The target is a 4a-hydroxytetrahydrobiopterin dehydratase from an unclassified Ferrovum, and the binder is a 120-residue nanobody. Every structure and change in binding described here comes from prediction, not measurement.

Target sequence: MTQLLPLTDQDIAQALSQTLNNWSYVSQRLIRKWHTKNWLESMAVVNQISIIAEKEQHHPNLTIKYSEVIVELYTHDINAITRLDVILADAIEKDIQGIIN

Starting nanobody: QVQLQESGGGLVQPGGSLRLSCAASGSISSDDVYGWYRQTPGNQRELVATIESEGTTLYADSLKGRFTISRENAENTVYLQMNSLKPEDTAIYYCKYDDLDDPEDIYNYWGQGTQVTVSS

Predicted structure:
Amino acid sequence: MTQLLPLTDQDIAQALSQTLNNWSYVSQRLIRKWHTKNWLESMAVVNQISIIAEKEQHHPNLTIKYSEVIVELYTHDINAITRLDVILADAIEKDIQGIIN
Amino acid sequence: QVQLQESGGGLVQPGGSLRLSCAASGSISSDDVYGWYRQTPGNQRELVATIESEGTTLYADSLKGRFTISRENAENTVYLQMNSLKPEDTAIYYCKYDDLDDPEDIYNYWGQGTQVTVSS
């Protein structure tokens, strides 16, 4: 059984300094919002995030709206941010930023 | 739209103190996060501290105990109290504002930065 531990403040601050500087850390959640042109672009973003999440075997909360996609990450079983959340957030940021741009 | 204006930077001797301010104006929400980042030439911006609307803070580990982030919600202003300054603290300090209330808005805003120089 793999142990999942909450990340320290140092770990989270380092992630926010590097690839996740467009993410917000609030209430022990990592949150990212993308503005999209329309509902079809929002759906395209959500579909790509779904592919990434299945590859990483870790899944976000997603909110889709006509011109916006919101991603919320935390590890539900322990109600905290773990390395799985940062790994997934990093993968999402790298792939989605290259697509929406 | 949110505009951020940093102030309080300048030249200071090692061991000295400075207090940075960032005043936010425009479409300010009640559910937001302020942050301070700093950047030296040729490097990525590094997180210094964040503060949530109810006061919860996050600090970069190397700065904990020397720097204190605080906010005045009535004035839409965030502060960074910097004590025991060292030459390695020399950088441009940027204010960041994250709007969490309205998912329809652009939600990450950055100021233009204020220079802090600690003479060796």
């Amino acid at each position: 059984m793999t142990q999942l531990l909450p990340l320290t403040d140092q770990d989270i601050a380092q992630a926010l300094s590097q690839t996740l500087n467009n993410w917000s850390y609030v209430s022990q959640r990592l949150i990212r919002k993308w503005h999209t042109k329309n509902w079809l672009e929002s759906m395209a973003v959500v579909n790509q995030i779904s592919i990434i999440a299945e590859k990483e075997q870790h899944h976000p909360n997603l909110t889709i709206k006509y011109s916006e996609v919101i991603v919320e990450l935390y590890t539900h079983d322990i109600n905290a941010i773990t390395r799985l959340d940062v790994i997934l957030a990093d993968a999402i940021e790298k792939d989605i930023q290259g697509i929406i741009n | 739209q949110v505009q951020l204006q940093e102030s309080g930077g300048g030249l200071v001797q090692p061991g000295g103190s400075l207090r940075l301010s960032c005043a936010a104006s425009g479409s300010i929400s009640s559910d937001d996060v302020y942050g301070w980042y700093r950047q030296t030439p040729g490097n990525q911006r590094e997180l210094v501290a964040t503060i949530e609307s109810e006061g919860t803070t996050l600090y970069a580990d190397s700065l904990k105990g020397r720097f204190t982030i605080s906010r005045e919600n009535a004035e839409n202003t965030v502060y960074l109290q910097m004590n025991s300054l060292k030459p390695e603290d020399t950088a441009i300090y940027y204010c960041k504002y994250d709007d969490l209330d309205d998912p329809e808005d652009i939600y990450n805003y950055w100021g233009q930065g204020t220079q802090v120089t600690v003479s060796s």

The site spans a target helix carrying D9, A13 and L16, a loop at N21 to W23, and strands bearing S24, V26, K33 and H35. Nanobody L47 and L58 lie against the helix, while CDR3 reaches over the loop and strands. Numbering is sequential along each chain, not by an antibody scheme. Each trial mutates the template, the best nanobody so far.

## Trial 1: K96→N, D98→L, N108→T

In CDR3, K96 hydrogen-bonds to the backbone of target N21 and W23, D98 bonds to target S24, and N108 grazes target N22 and S24. Predicted affinity worsens sharply. The variant cannot be placed reliably. Shortening the lysine and removing the carboxylate plausibly cost those bonds, though the effects cannot be separated.

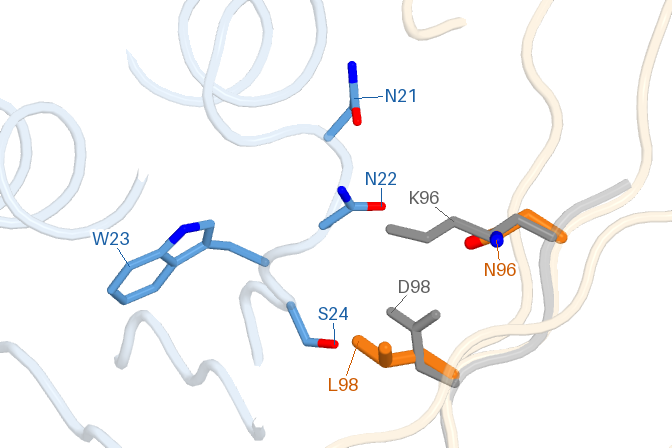
K96→N and D98→L overlaid on the template's pose near target N21 to S24, with old side chains gray, new ones orange and target residues blue. These views use one predicted model apiece and draw its polar contacts as dashes; the discussion ignores those that don't recur across predictions.

## Trial 2: L58→R, L100→Q

L58 in CDR2 rests against target D9 and A13, and L100 in CDR3 against target V26. The variant is predicted to bind far less strongly than the template. No dependable pose emerges. Both leucines become polar, so lost hydrophobic packing is a reasonable guess.

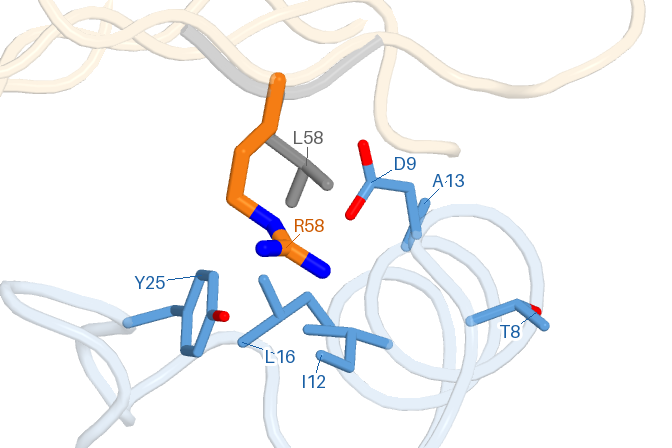
L58→R overlaid on the template's pose beside target D9, I12, A13 and Y25.

## Trial 3: E52→D, L58→V

Two CDR2 side chains shorten: E52, which touches target V26 and bonds to the backbone of S27, and L58, on target D9 and A13. The modelled interaction loses much of its strength. Its geometry is uncertain, but either shorter residue might fall short of its partners.

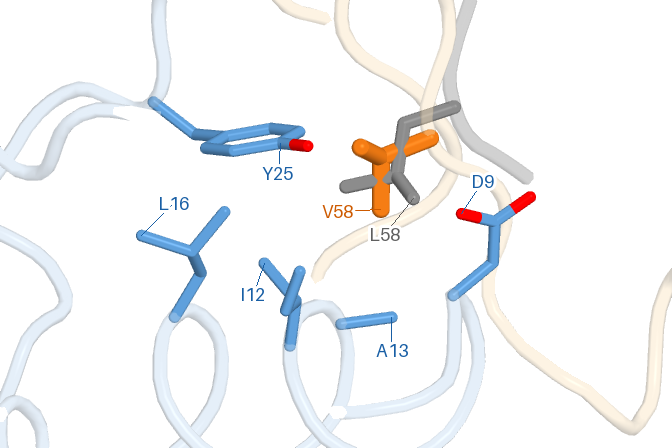
L58→V beside target D9, I12, A13 and L16.

## Trial 4: Y59→R, D105→N

Y59 in CDR2 only brushes target A13, and D105 in CDR3 has no lasting contact. Honestly, the prediction looks like a wash, and the template stays. Neither new residue engages the target steadily, which probably explains it. Framework Y37 gains a bond to the backbone of target L16, without evident benefit.

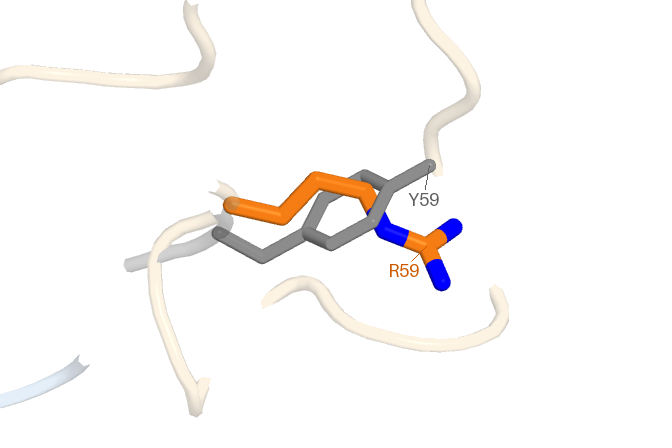
Y59→R, with no target residue near enough to draw.

## Trial 5: T56→S, D105→P, Y107→W

T56 in CDR2 and D105 have no steady partners, while Y107 in CDR3 bonds to target S24 and leans on K33. Computed affinity improves, and this variant becomes the template.

W107 spreads across target W23, S24, I31, R32 and K33 and bonds to the K33 backbone. P105 meets target H35, while S56 stays free. The broad indole likely covers the strands better, and proline may steady the loop, but neither is tested alone.

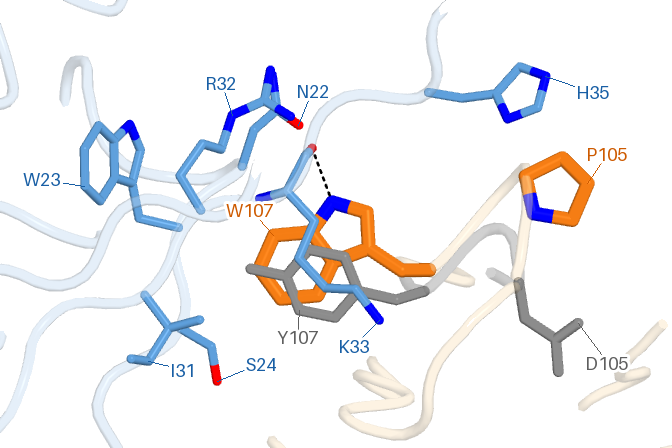
Y107→W and D105→P among target W23, S24, K33 and H35.

## Trial 6: T57→L, N108→Q

T57 in CDR2 makes no stable contact, and N108 just reaches target N22. The variant is predicted to bind more strongly than the template, and both mutations carry forward.

Q108 lies against target N22 and bonds to the backbone of N22 and W23, while L57 finds no partner. Elsewhere, the backbone of nanobody D102 gains a bond to target K33, K96 loses its bond to target W23, and W107 leaves target W23 and I31. Glutamine's extra methylene probably brings its amide within reach of the loop.

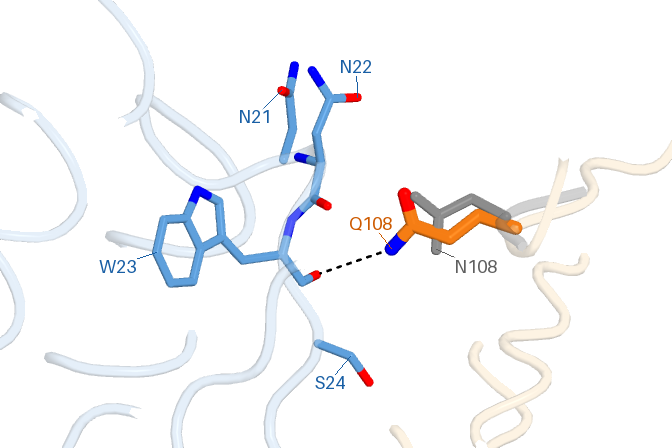
N108→Q beside target N21 to S24.

## Trial 7: L58→R, L100→V, P103→Y

L58 now sits on target D9, A13 and Y25. L100 covers target V26 and bonds through its backbone to K33, and P103 skims target H35 and E68. The computed interaction weakens greatly, leaving no trustworthy pose. A charge at 58 or a shorter branch at 100 could spoil the packing, and the tyrosine may reshape CDR3.

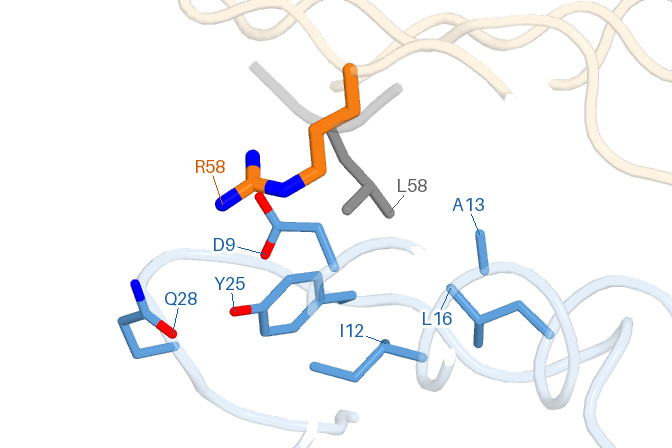
L58→R near target D9, A13, Y25 and Q28.

## Trial 8: D98→Y, D101→N, P105→Q

Within CDR3, D98 bonds to target S24, D101 grazes target K33, and P105 rests on target H35. In the prediction, this mutant looks like a long step backward. It has no convincing placement. Tyrosine may be too bulky beside S24, and glutamine gives up proline's rigidity.

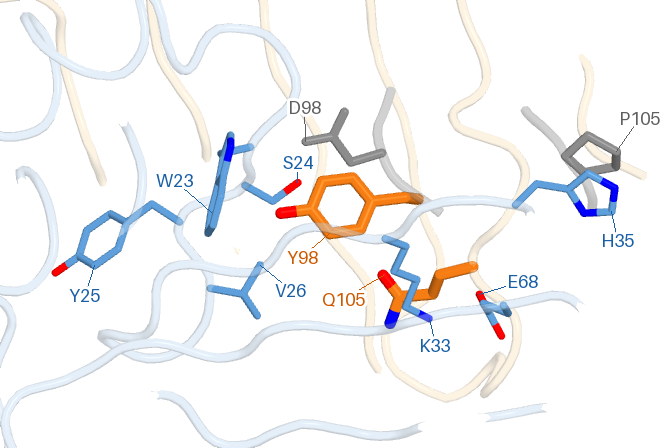
D98→Y and P105→Q with target S24, V26, K33 and H35.

## Trial 9: Y59→N, D102→E

Y59 lightly touches target D9, and the D102 backbone bonds to target K33. Predicted affinity is maintained, and the template is kept. N59 still grazes D9, while E102 only brushes target K33 and E68. Nanobody E52 gains a bond to target S27 and D98 loses its packing against target S24, so small changes may cancel.

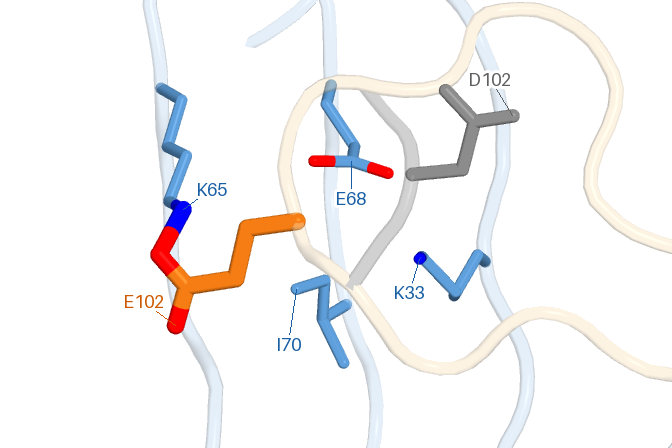
D102→E near target K33 and E68, with the template overlaid on the variant's pose.

## Trial 10: E52→D, D99→S, D102→T

E52 contacts target V26 and the S27 backbone. D99 skims target K33, to which the D102 backbone bonds. This variant is expected to bind more strongly than the template and replaces it.

D52 keeps both contacts and adds a bond to target S27. The S99 backbone now bonds to target K33, which T102 merely grazes. Nanobody S56 settles against target S27 and L58 against target I12, although Q108 loses its bond to target W23. Shedding two negative charges may help CDR3 seat itself. Since aspartate is acceptable at 52 here, L58→V becomes the likelier culprit in trial 3.

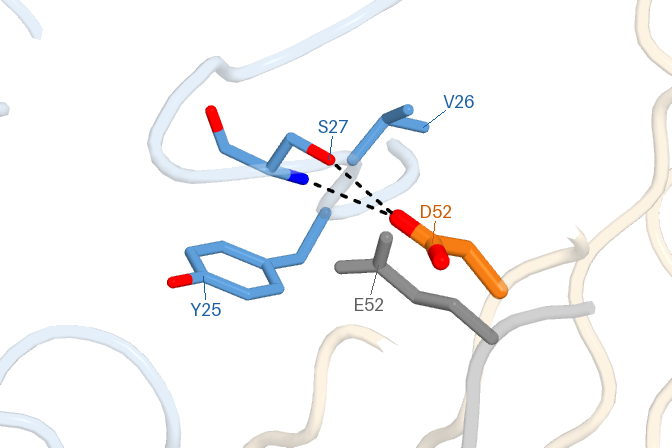
E52→D beside target Y25, V26 and S27.

## Trial 11: L100→V, T102→Q, P105→K

L100 lies on target V26 and bonds to K33, T102 brushes target K33 and E68, and P105 meets target H35. The predicted interaction loses a great deal of strength.

The V100 and Q102 backbones both bond to target K33, and K105 still reaches H35. However, V100 misses target V26, and S56 leaves target S27. Backbone bonds apparently cannot replace leucine's packing, though losing the proline may also matter.

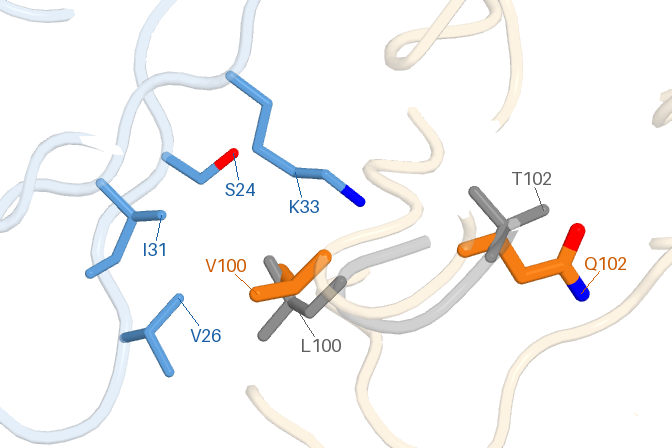
L100→V and T102→Q with target S24, V26, I31 and K33.

## Trial 12: L57→Y, L58→F, L100→E

L57 grazes target Y25, L58 nestles among target D9, I12 and Y25, and L100 covers target V26. Frankly, the modelled mutant looks like a major setback. Its pose is unresolved. Aromatic rings may crowd the helix, and a carboxylate is a poor partner for valine.

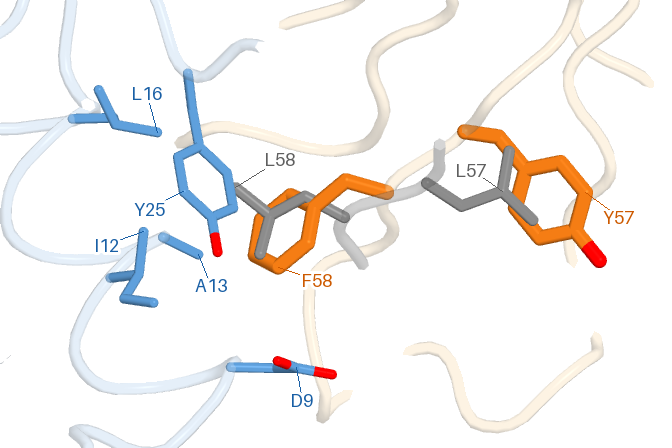
L58→F and L57→Y beside target D9, I12 and Y25.

## Trial 13: L58→W, Q108→T

L58 contacts target D9, I12 and Y25, while Q108 rests on target N22 and bonds to its backbone. Computed affinity falls steeply. There is no reliable complex to inspect, but tryptophan may overfill the space at 58, and threonine may be too short to reach the loop.

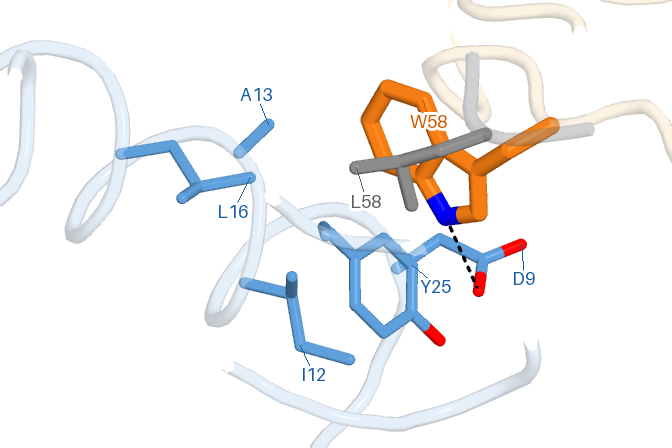
L58→W among target D9, I12, L16 and Y25.

## Trial 14: K96→R, S99→P, L100→T

K96 bonds to the backbone of target N21. The S99 and L100 backbones bond to target K33, and L100 also covers V26. The variant is predicted to bind much more weakly than the template, with no settled pose. Proline could distort this stretch of backbone, threonine offers less hydrophobic surface, and arginine may not fit where lysine does.

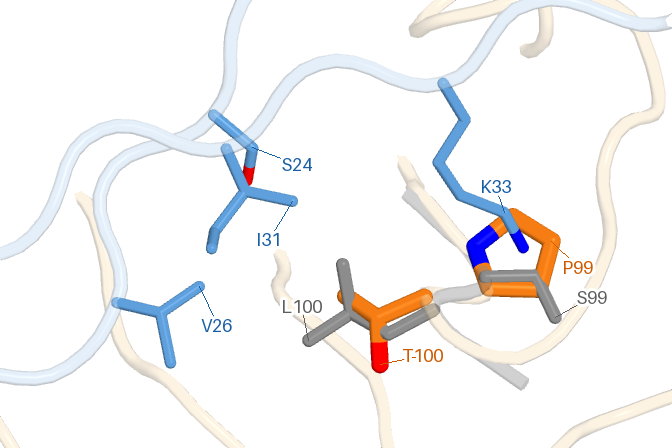
L100→T and S99→P overlaid on the template's pose near target V26 and K33.

## Trial 15: V33→Y, L100→D, D101→K

Nanobody V33, in CDR1, skims target S24 to V26. L100 sits on target V26, and D101 brushes target K33. The modelled interaction is far weaker than the template's, and its arrangement is unclear. Charge beside V26 is a likely liability, as is a large ring where a valine already reaches the strand.

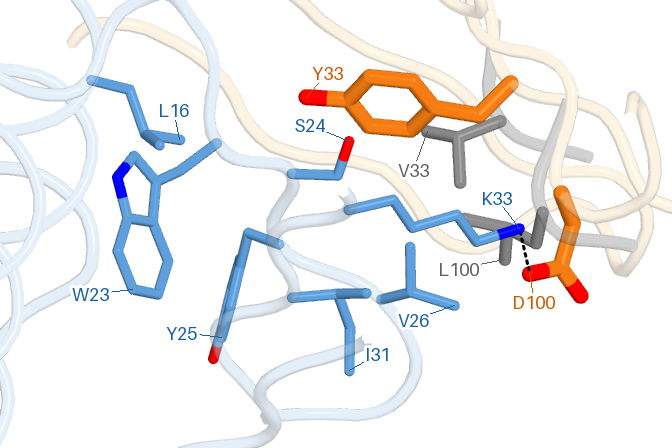
V33→Y and L100→D with target S24, Y25, V26 and K33.

## Trial 16: V33→T, L57→T, Q108→N

V33 grazes target S24 to V26, L57 grazes target Y25, and Q108 bonds to the backbone of target N22. This mutant looks like a step backward in the prediction.

Both threonines keep the light contacts, and N108 touches N22 without the bond. Nanobody K96 regains target W23 and W107 regains target I31, but S56 slips off target S27 and L100 off target V26. Reversing the trial 6 mutations plausibly contributes, although T33 may share the blame.

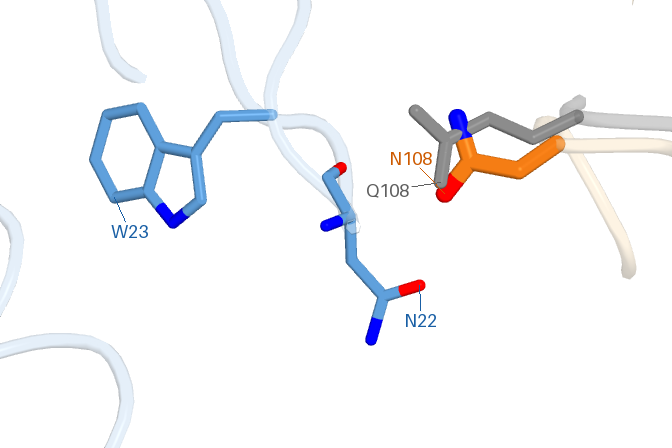
Q108→N beside target N22 and W23.

## Trial 17: S56→N, T102→S

S56 rests against target S27, and T102 skims target K33 and E68. Predicted affinity holds about level, so the template stands. N56 adds a bond to S27 while nanobody D52 loses one, which suggests an even trade. The S102 backbone bonds to target K33 without a clear gain.

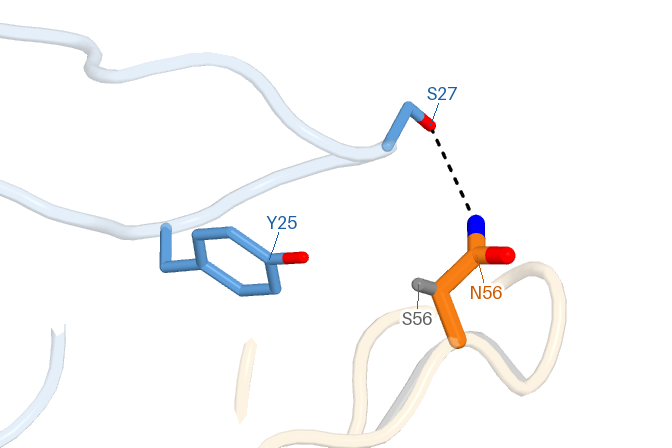
S56→N beside target Y25 and S27.

## The resulting design

The best design is the trial 10 variant, predicted to bind far better than the start. It carries E52→D, T56→S, T57→L, D99→S, D102→T, D105→P, Y107→W and N108→Q, and its interface is modelled with confidence.

Final nanobody: QVQLQESGGGLVQPGGSLRLSCAASGSISSDDVYGWYRQTPGNQRELVATIDSEGSLLYADSLKGRFTISRENAENTVYLQMNSLKPEDTAIYYCKYDSLDTPEPIWQYWGQGTQVTVSS

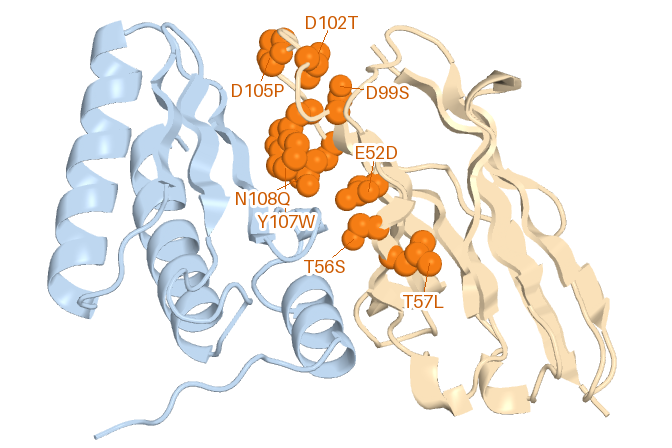
The whole final complex, with the target pale blue, the nanobody pale orange and side chains that differ from the start as orange spheres.

## What this target wants

The predictions favor two nanobody leucines: L58 against target D9, I12 and Y25, and L100 on target V26. Every variant replacing either fares far worse, although each also carries other mutations. They also favor a broad aromatic at 107 over target S24, R32 and K33, together with proline at 105 against target H35. Framework Q44 and L47 contact the target helix but are never varied.

Around this packing, the predictions prefer polar groups of suitable reach: aspartate at 52 for target S27, lysine at 96 for the target N21 backbone, aspartate at 98 for target S24, and glutamine at 108 for the target N22 backbone. The nanobody backbone at 99 and 100 holds target K33. Positions 56, 59 and 102 tolerate some variation.

They argue against charge, shortening or aromatic bulk at 58, polar or shorter residues at 100, hydrophobic or bulky ones at 98, and probably proline at 99. An added hydrogen bond does not reliably improve predicted binding, so preserving the leucine packing comes first.